# A nanobody against a Flavobacteriaceae arsenate reductase

The nanobody covered a surface of arsenate reductase (glutaredoxin), from an unclassified member of the Flavobacteriaceae, formed by two stretches of chain. One was a charged loop with its flanking helices, and the other included a strand and a helix near the C-terminus.

Target sequence: MMSLTLYHNPRCRKSREAVQYLEENNLSFEIVKYLEHPFDKNTLSDVLKKIDRKPSEILRKNEVLWKNQYASKNLSENKILELLVNEPKLIERPIVTAANKGVLARPIENLIDFLK

Starting nanobody: EVQLVESGGGLVQPGGSLRLSCAASGRTFRIGRMGWFRQAPGQEREFVALISWYYGTTDYSDSAKGRFTISRDNAKNTVYLQMNSLKPEDTGVYFCAARDKYNIALWYWGQGTQVTVSS

The predicted pose of the binder on its target:
């Protein structure tokens, strides 16, 4: 069976919906609370490759931290990657991965289609 | 939306080679994965190969692996399928396909190009 990892923020409704979907479908998965057990550069890079998203494409641009300190600076993708490692609240969620692939489960239909 | 235009199909003898191209236009920023499916007469459309847009990660069907190579040119919004060691069972209509990055249930399709492998 597919071994799944859910990168989870319990305060996020869509992240909770992903947990519920996996549980209701009796799927085996591991939860990583990435605000408590943060990515490093290598582990975040691996997740980004699995979901085929550059760092800027998982950046939560509505966050006050982003708007006030970084939005005007035209950061390179590598600098955004470093920012996301240092400020994990800026990472869009939830993310679900398997061994070689993954999805940003926003909207939830992406998770449903990923698991088909 | 995203429009896909295939080229490079044709008639080739067994053991031969063909190179398919697919150019994307329109809202190409939507593309996450792009590649090829094929359909033989009386059969369902089947996966051949996909390449991811940003990282270039490839995925091949068992029948394509080792004989076909997918590649991309992001500057031209184009993917290529190099098909070597062609067999009669590779005959079919080859459809370019692109998968939406933000809604992965959504696919865009080309019109298809005929590939015929026959002596």
């Amino acid at each position: 069976m597919m071994s799944l990892t859910l990168y989870h923020n319990p305060r996020c409704r869509k992240s909770r919906e992903a947990v519920q979907y996996l549980e209701e479908n009796n799927l085996s998965f591991e939860i990583v609370k990435y605000l408590e057990h943060p990515f490093d550069k290598n582990t975040l890079s691996d997740v980004l490759k699995k979901i085929d998203r550059k760092p800027s494409e998982i950046l939560r641009k509505n966050e006050v931290l982003w708007k006030n300190q970084y939005a005007s600076k035209n950061l390179s993708e590598n600098k955004i990657l470093e920012l996301l490692v240092n400020e994990p609240k800026l990472i869009e969620r939830p993310i679900v991965t398997a061994a070689n692939k993954g999805v940003l489960a926003r909207p939830i239909e992406n998770l449903i289609d990923f698991l088909k | 939306e995203v429009q896909l235009v295939e080229s490079g199909g044709g008639l080739v003898q067994p053991g031969g080679s063909l190179r398919l191209s697919c150019a994307a236009s329109g809202r190409t920023f939507r593309i996450g994965r792009m590649g090829w499916f094929r359909q033989a007469p009386g059969q369902e459309r089947e996966f051949v190969a996909l390449i991811s847009w940003y990282y270039g990660t490839t995925d091949y069907s068992d029948s394509a692996k080792g004989r076909f190579t997918i590649s991309r040119d992001n500057a031209k919004n184009t993917v290529y399928l190099q098909m070597n060691s062609l067999k009669p069972e590779d005959t079919g209509v080859y459809f370019c396909a692109a998968r939406d990055k933000y809604n992965i249930a959504l696919w865009y399709w080309g019109q298809g190009t005929q590939v015929t492998v026959s002596s």

All structures and binding outcomes here were computed rather than measured. Residues are numbered sequentially along each chain, not by an antibody scheme.

In the starting model, the binder's CDR2 gathered around target Asp52, while CDR3 reached from target Arg53 and Glu57 to Asn110, Asp113 and Phe114. Each step made one or more replacements in the running best and was compared with it.

## The target's charged loop and its surroundings

Introduced into the starting binder, Ser52→Gln was a predicted improvement for binding. Like serine, this CDR2 glutamine lay against target Asp52 and hydrogen-bonded to it, but it also reached the backbone of target Lys49. Binder Arg33 gained a salt bridge to Asp52, while binder residues 53 to 55 lost their backbone hydrogen bonds to it. The new contacts apparently outweighed the losses, and Gln52 was carried forward.

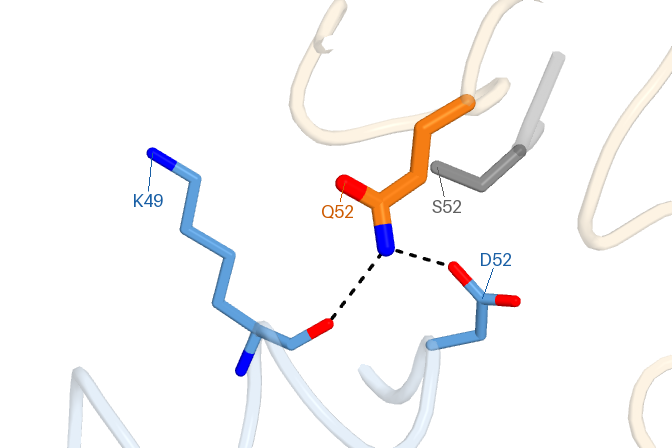
Ser52→Gln beside target Lys49 and Asp52, with the old side chain gray, the new one orange and target residues blue. Only one of the repeated predictions is pictured each time, with dashes for its possible hydrogen bonds; the text follows the consensus of the predictions, so the two can differ.

Gln52→Arg/Lys101→Arg/Ile104→Tyr/Ala105→Arg was likely a large setback. The variant could not be placed reliably on the target. Binder Lys101 had paired with target Glu57, and Ile104 had rested on target Val103, Asp113 and Phe114. Enlarging four interface residues may have crowded the site, but none could be singled out.

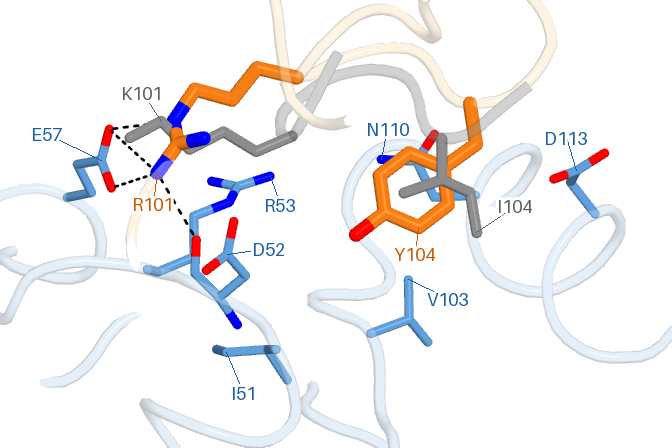
Lys101→Arg/Ile104→Tyr near target Arg53, Glu57, Val103 and Asn110.

With Gly32→Ala/Arg33→Lys/Tyr55→Ser/Ala105→Pro, predicted binding went down sharply, again without a dependable model of the complex. Serine could hardly cover target Leu48, Lys49 and Arg53 as Tyr55 had, although the altered salt-bridge partner for Asp52 or the stiffer backbone could also have mattered.

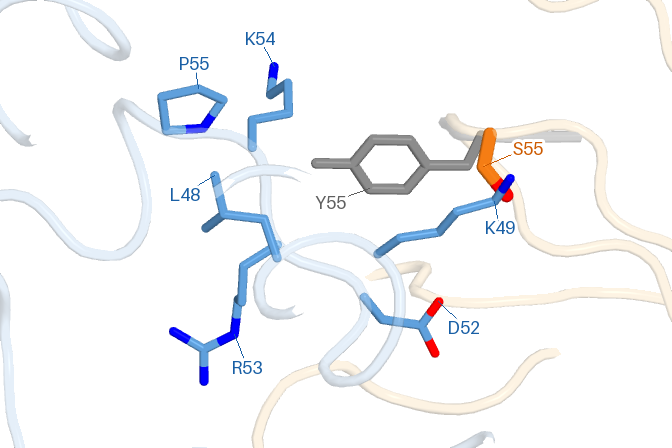
Tyr55→Ser, laid onto the earlier design's pose, near target Leu48, Lys49 and Arg53.

## The aromatic residues of CDR3 and CDR2

The Arg99→Pro/Tyr102→Leu/Asn103→Tyr/Ala105→Leu variant's predicted affinity sank far below the running best. Proline removed Arg99's salt bridge to target Asp52. Tyr102 had leaned on target Arg53 and made a backbone hydrogen bond to Asn110, whereas leucine only grazed target Arg106, Pro107 and Asn110. Leu105 still met target Asp113, but CDR3 as a whole seemed to have loosened.

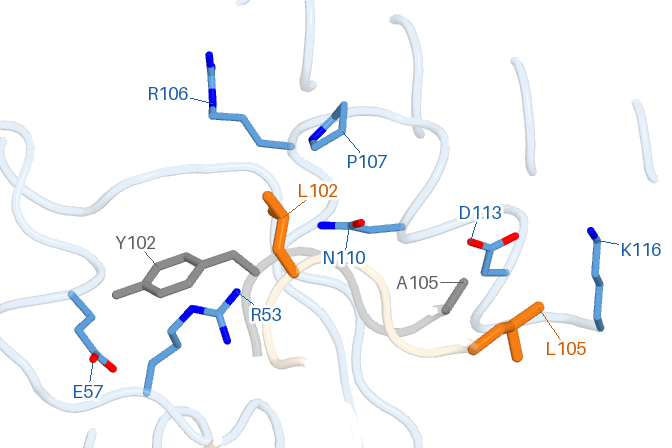
Tyr102→Leu/Ala105→Leu near target Arg53, Arg106, Asn110 and Asp113.

Introduced together, Tyr102→Phe/Ala105→Gly improved modelled binding. Without its hydroxyl, the ring kept target Arg53 and also met Glu57, and the backbone bond to target Asn110 survived. Glycine gave up most of the contact with target Asp113, while binder Ile104 settled against Asn110. A better-seated ring or a more flexible loop could explain the gain, and both replacements were kept.

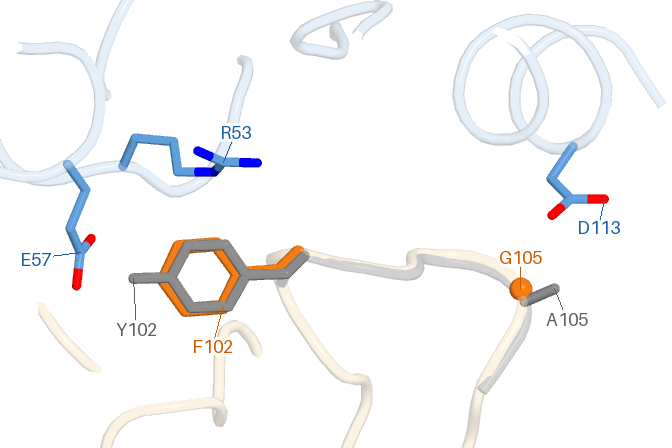
Tyr102→Phe/Ala105→Gly near target Arg53, Glu57 and Asp113.

Phe29→His/Tyr55→His/Phe102→Met/Gly105→Leu was likely a severe setback. No trustworthy bound arrangement emerged. Binder Phe29 had only brushed target Glu57, but Tyr55 and Phe102 had both pressed on target Arg53, so changing those rings together was one plausible cause.

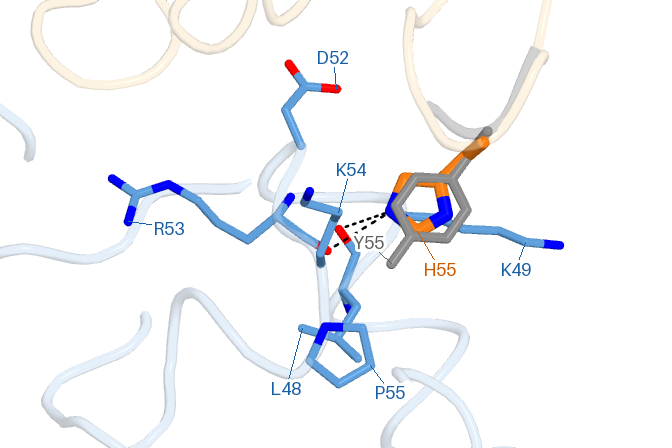
Tyr55→His near target Leu48, Lys49 and Arg53.

With Tyr54→Leu/Tyr55→Phe, computed binding went down. Position 54 traded its contact with target Lys54 for one with Arg53. Phe55 still covered target Leu48 and Lys49 and touched Asp52, but had no hydroxyl to bond with the Arg53 backbone. That lost bond may have contributed, though the step did not isolate it.

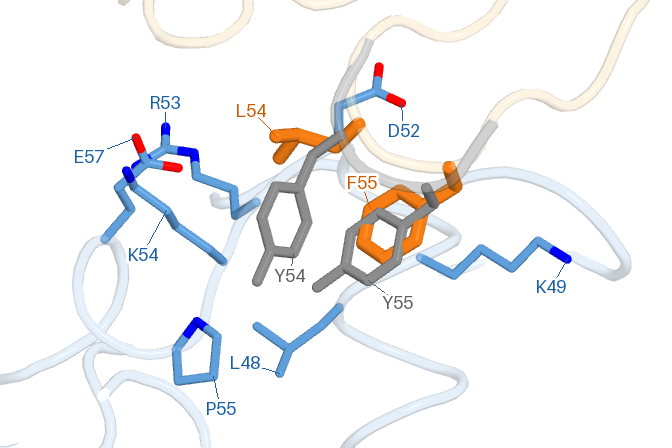
Tyr54→Leu/Tyr55→Phe near target Leu48, Lys49, Arg53 and Lys54.

## Around target Val103 and Asn110

The Lys101→Asn/Ile104→Trp variant's expected affinity fell far below the running best, and its position on the target was uncertain. Asparagine could not reproduce the lysine's salt bridge to target Glu57, and tryptophan may have been too bulky for the isoleucine's place beside target Val103 and Phe114.

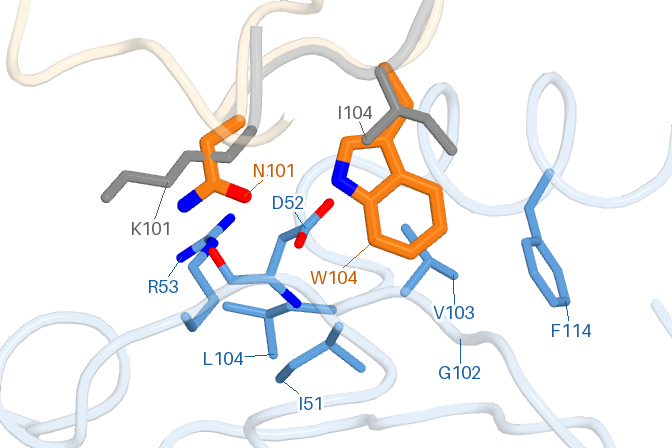
Lys101→Asn/Ile104→Trp, laid onto the earlier design's pose, near target Asp52, Arg53, Val103 and Phe114.

Introduced alone, Ile104→Val was a neutral change for predicted binding. Valine, one carbon smaller, kept the contacts with target Val103 and Asn110, including the backbone hydrogen bond, but no longer reached Asp113 or Phe114. Those outer contacts therefore appeared dispensable. The running best retained isoleucine at this step.

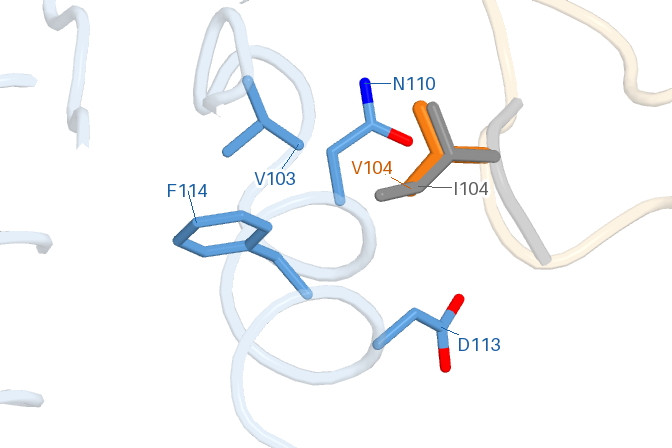
Ile104→Val near target Val103, Asn110, Asp113 and Phe114.

Met34→Ile/Gln52→Ser/Tyr54→Asp/Ile104→Val was likely an improvement, and all four replacements were carried forward. The contacts explained this poorly. Ile34 had no lasting contact with the target, Ser52 only skimmed target Asp52, and Val104 behaved as before. Asp54 lay against target Lys54, a complementary charge, but also near the like-charged Glu57. The one added bond ran from binder Arg33 to the backbone of target Lys50, and no single replacement could take the credit.

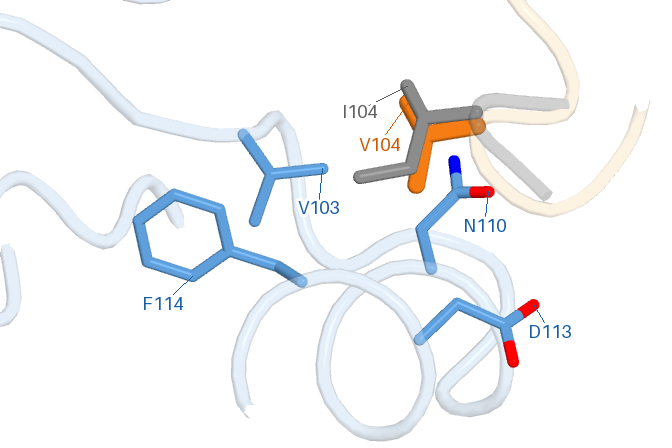
Ile104→Val beside target Val103, Asn110, Asp113 and Phe114.

## Contacts with target Asp52, Arg53 and Glu57

With Phe102→Ala, predicted binding went down. The backbone hydrogen bond to target Asn110 remained, but the methyl group reached neither Arg53 nor Glu57. Binder Arg33 also lost its bond to target Lys50, and binder Lys101 its contact with Asp52, suggesting that the ring helped to seat the wider interface.

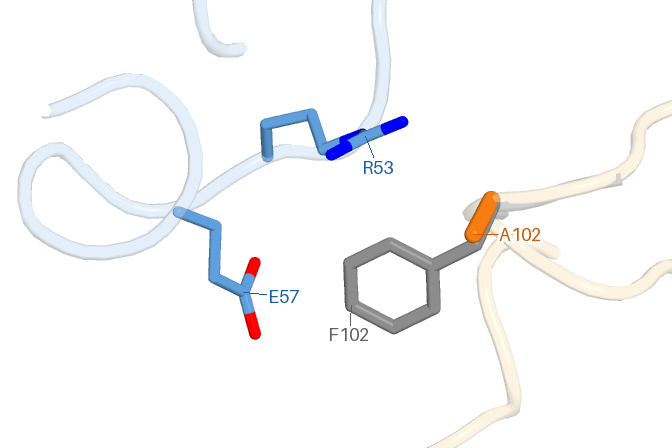
Phe102→Ala near target Arg53 and Glu57.

The Gly32→His/Asp54→Trp/Phe102→Tyr/Val104→Leu variant's modelled affinity sank far below the running best. Leu104 kept the valine's contacts, and CDR2 regained hydrogen bonds to target Asp52. However, Tyr102 missed target Glu57, and binder Arg33 lost its hold on both Asp52 and Lys50. The extra CDR2 bonds apparently did not compensate.

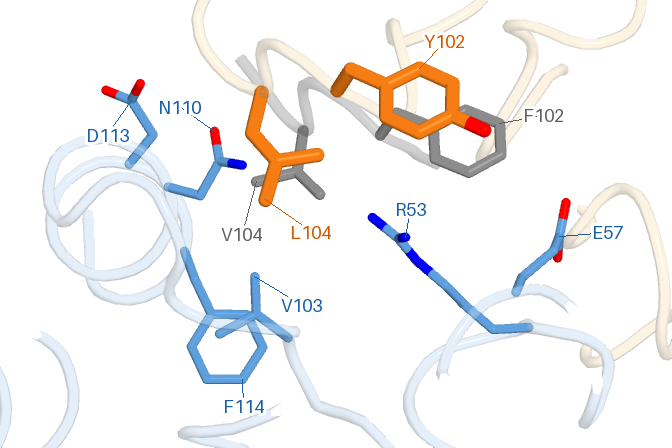
Phe102→Tyr/Val104→Leu near target Arg53, Glu57, Val103 and Asn110.

Introduced into this binder, Arg33→Leu/Tyr55→Trp was a predicted setback for binding. Tryptophan preserved the contacts with target Leu48 and Lys49 and the hydrogen bond to the Arg53 backbone, though it no longer lay against that residue. Leucine touched target Asp52 but could form neither the salt bridge nor the bond to Lys50, which made it the likelier cause.

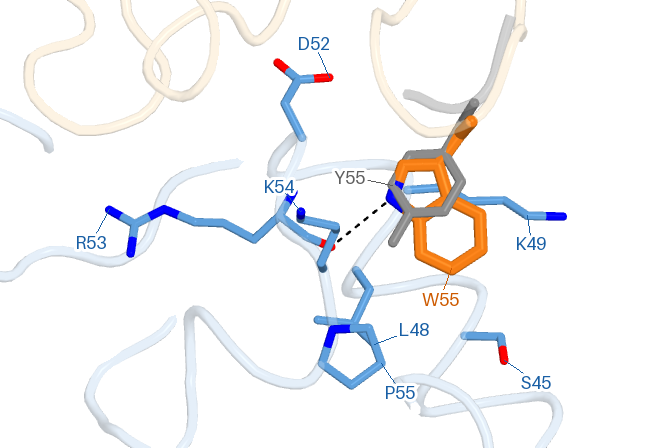
Tyr55→Trp near target Leu48, Lys49 and Arg53.

Phe102→Leu was likely a setback. Like alanine, leucine kept only the backbone bond to target Asn110, with the same losses at binder Arg33 and Lys101. Hydrophobicity alone seemed insufficient, perhaps because a flat ring fits along target Arg53 and Glu57 better than a branched chain does.

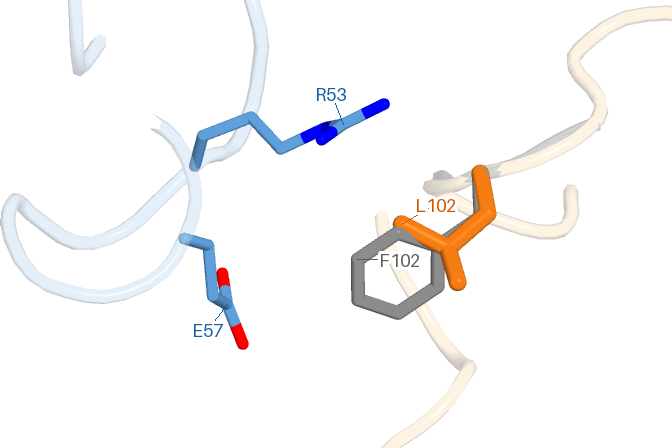
Phe102→Leu near target Arg53 and Glu57.

With Gly32→Ala/Lys101→Arg, computed binding dropped steeply, and no reliable complex was obtained. Arginine kept the charge that had paired with target Glu57, but its broader tip may not have fitted. Alternatively, CDR1 may have needed glycine's small size or flexibility beside target Asp52. Each replacement had appeared in an earlier unfavorable combination, but never alone.

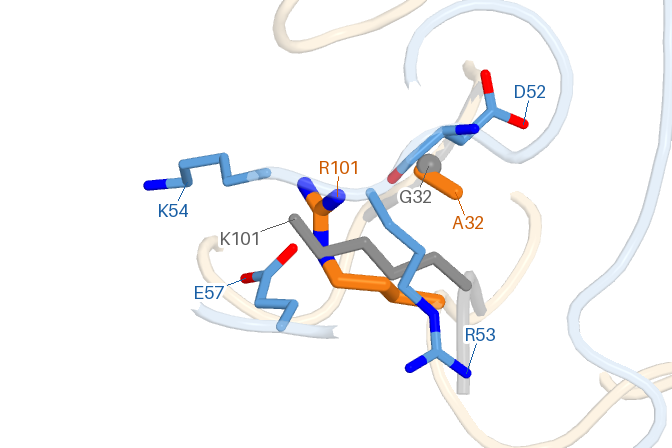
Gly32→Ala/Lys101→Arg, laid onto the earlier design's pose, near target Asp52, Arg53 and Glu57.

The Arg33→Tyr variant's predicted affinity fell far below the running best. Tyrosine still touched target Asp52, but the salt bridge and the bond to target Lys50 were gone. Binder Arg99 also lost its bridge to Asp52, and although Ser52 gained a hydrogen bond there, binder Asp54 now brought a like charge close. This single replacement suggested that charge pairing at Asp52 organized much of the interface.

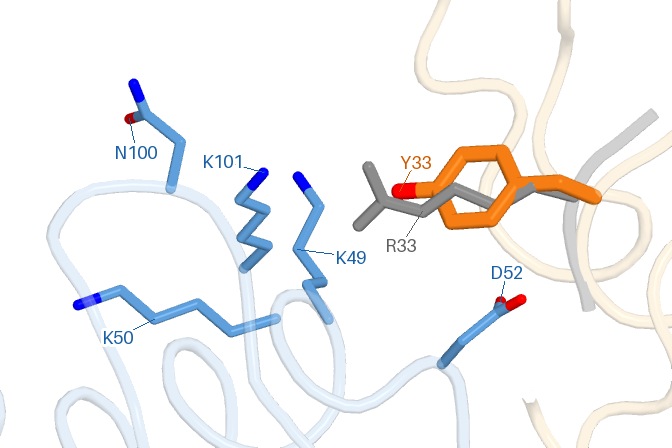
Arg33→Tyr near target Lys49, Lys50 and Asp52.

Introduced together, Phe102→Tyr/Gly105→Arg was a large setback for modelled binding. Tyrosine again missed target Glu57. Arg105 reached the acidic target residues Glu109 and Asp113, but also approached the positive Lys116. Binder Val104 lost target Val103, and Arg33 lost its bond to Lys50, so added bulk or repulsion may have shifted the binder.

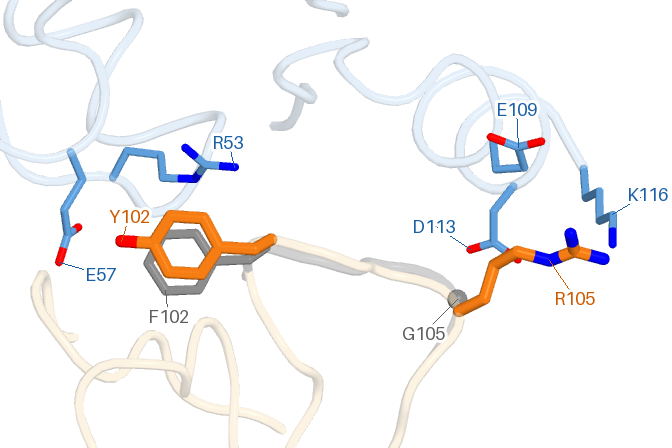
Phe102→Tyr/Gly105→Arg near target Arg53, Glu57, Glu109, Asp113 and Lys116.

## The whole interface

The best design overall carried Met34→Ile/Tyr54→Asp/Tyr102→Phe/Ile104→Val/Ala105→Gly, with position 52 back at its original serine. It was predicted to bind far better than the starting nanobody, and its interface was modelled with confidence.

Final nanobody: EVQLVESGGGLVQPGGSLRLSCAASGRTFRIGRIGWFRQAPGQEREFVALISWDYGTTDYSDSAKGRFTISRDNAKNTVYLQMNSLKPEDTGVYFCAARDKFNVGLWYWGQGTQVTVSS

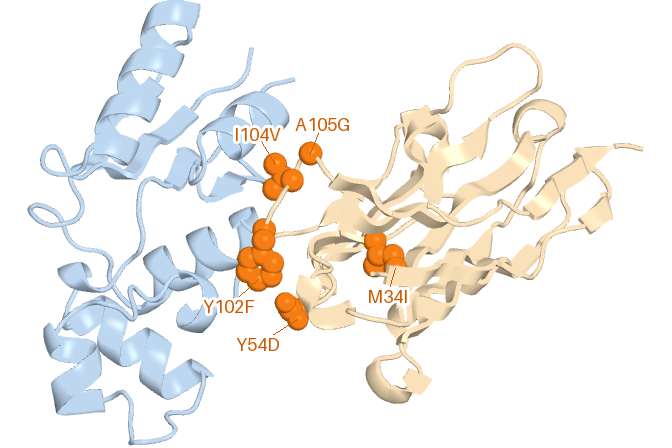
The final complex, with the target pale blue, the binder pale orange and side chains that differ from the start as orange spheres.

The predictions favored positive binder side chains facing the acids in and beside the target's loop: Arg33 and Arg99 at Asp52, and Lys101 at Glu57. They also favored aromatic rings around target Arg53, with phenylalanine at binder position 102 and a hydrogen-bonding tyrosine at 55. Single replacements supported Arg33 and Phe102 directly, while the case for the others rested on contacts and combined changes. Beside target Val103 and Asn110, either valine or isoleucine suited binder position 104.

The changes to avoid, by these predictions, were removing Arg33 and putting an aliphatic side chain at 102. Less certainly, they favored keeping binder positions 32 and 105 small and avoiding large aromatics at 104, since every combination that enlarged those positions fared much worse.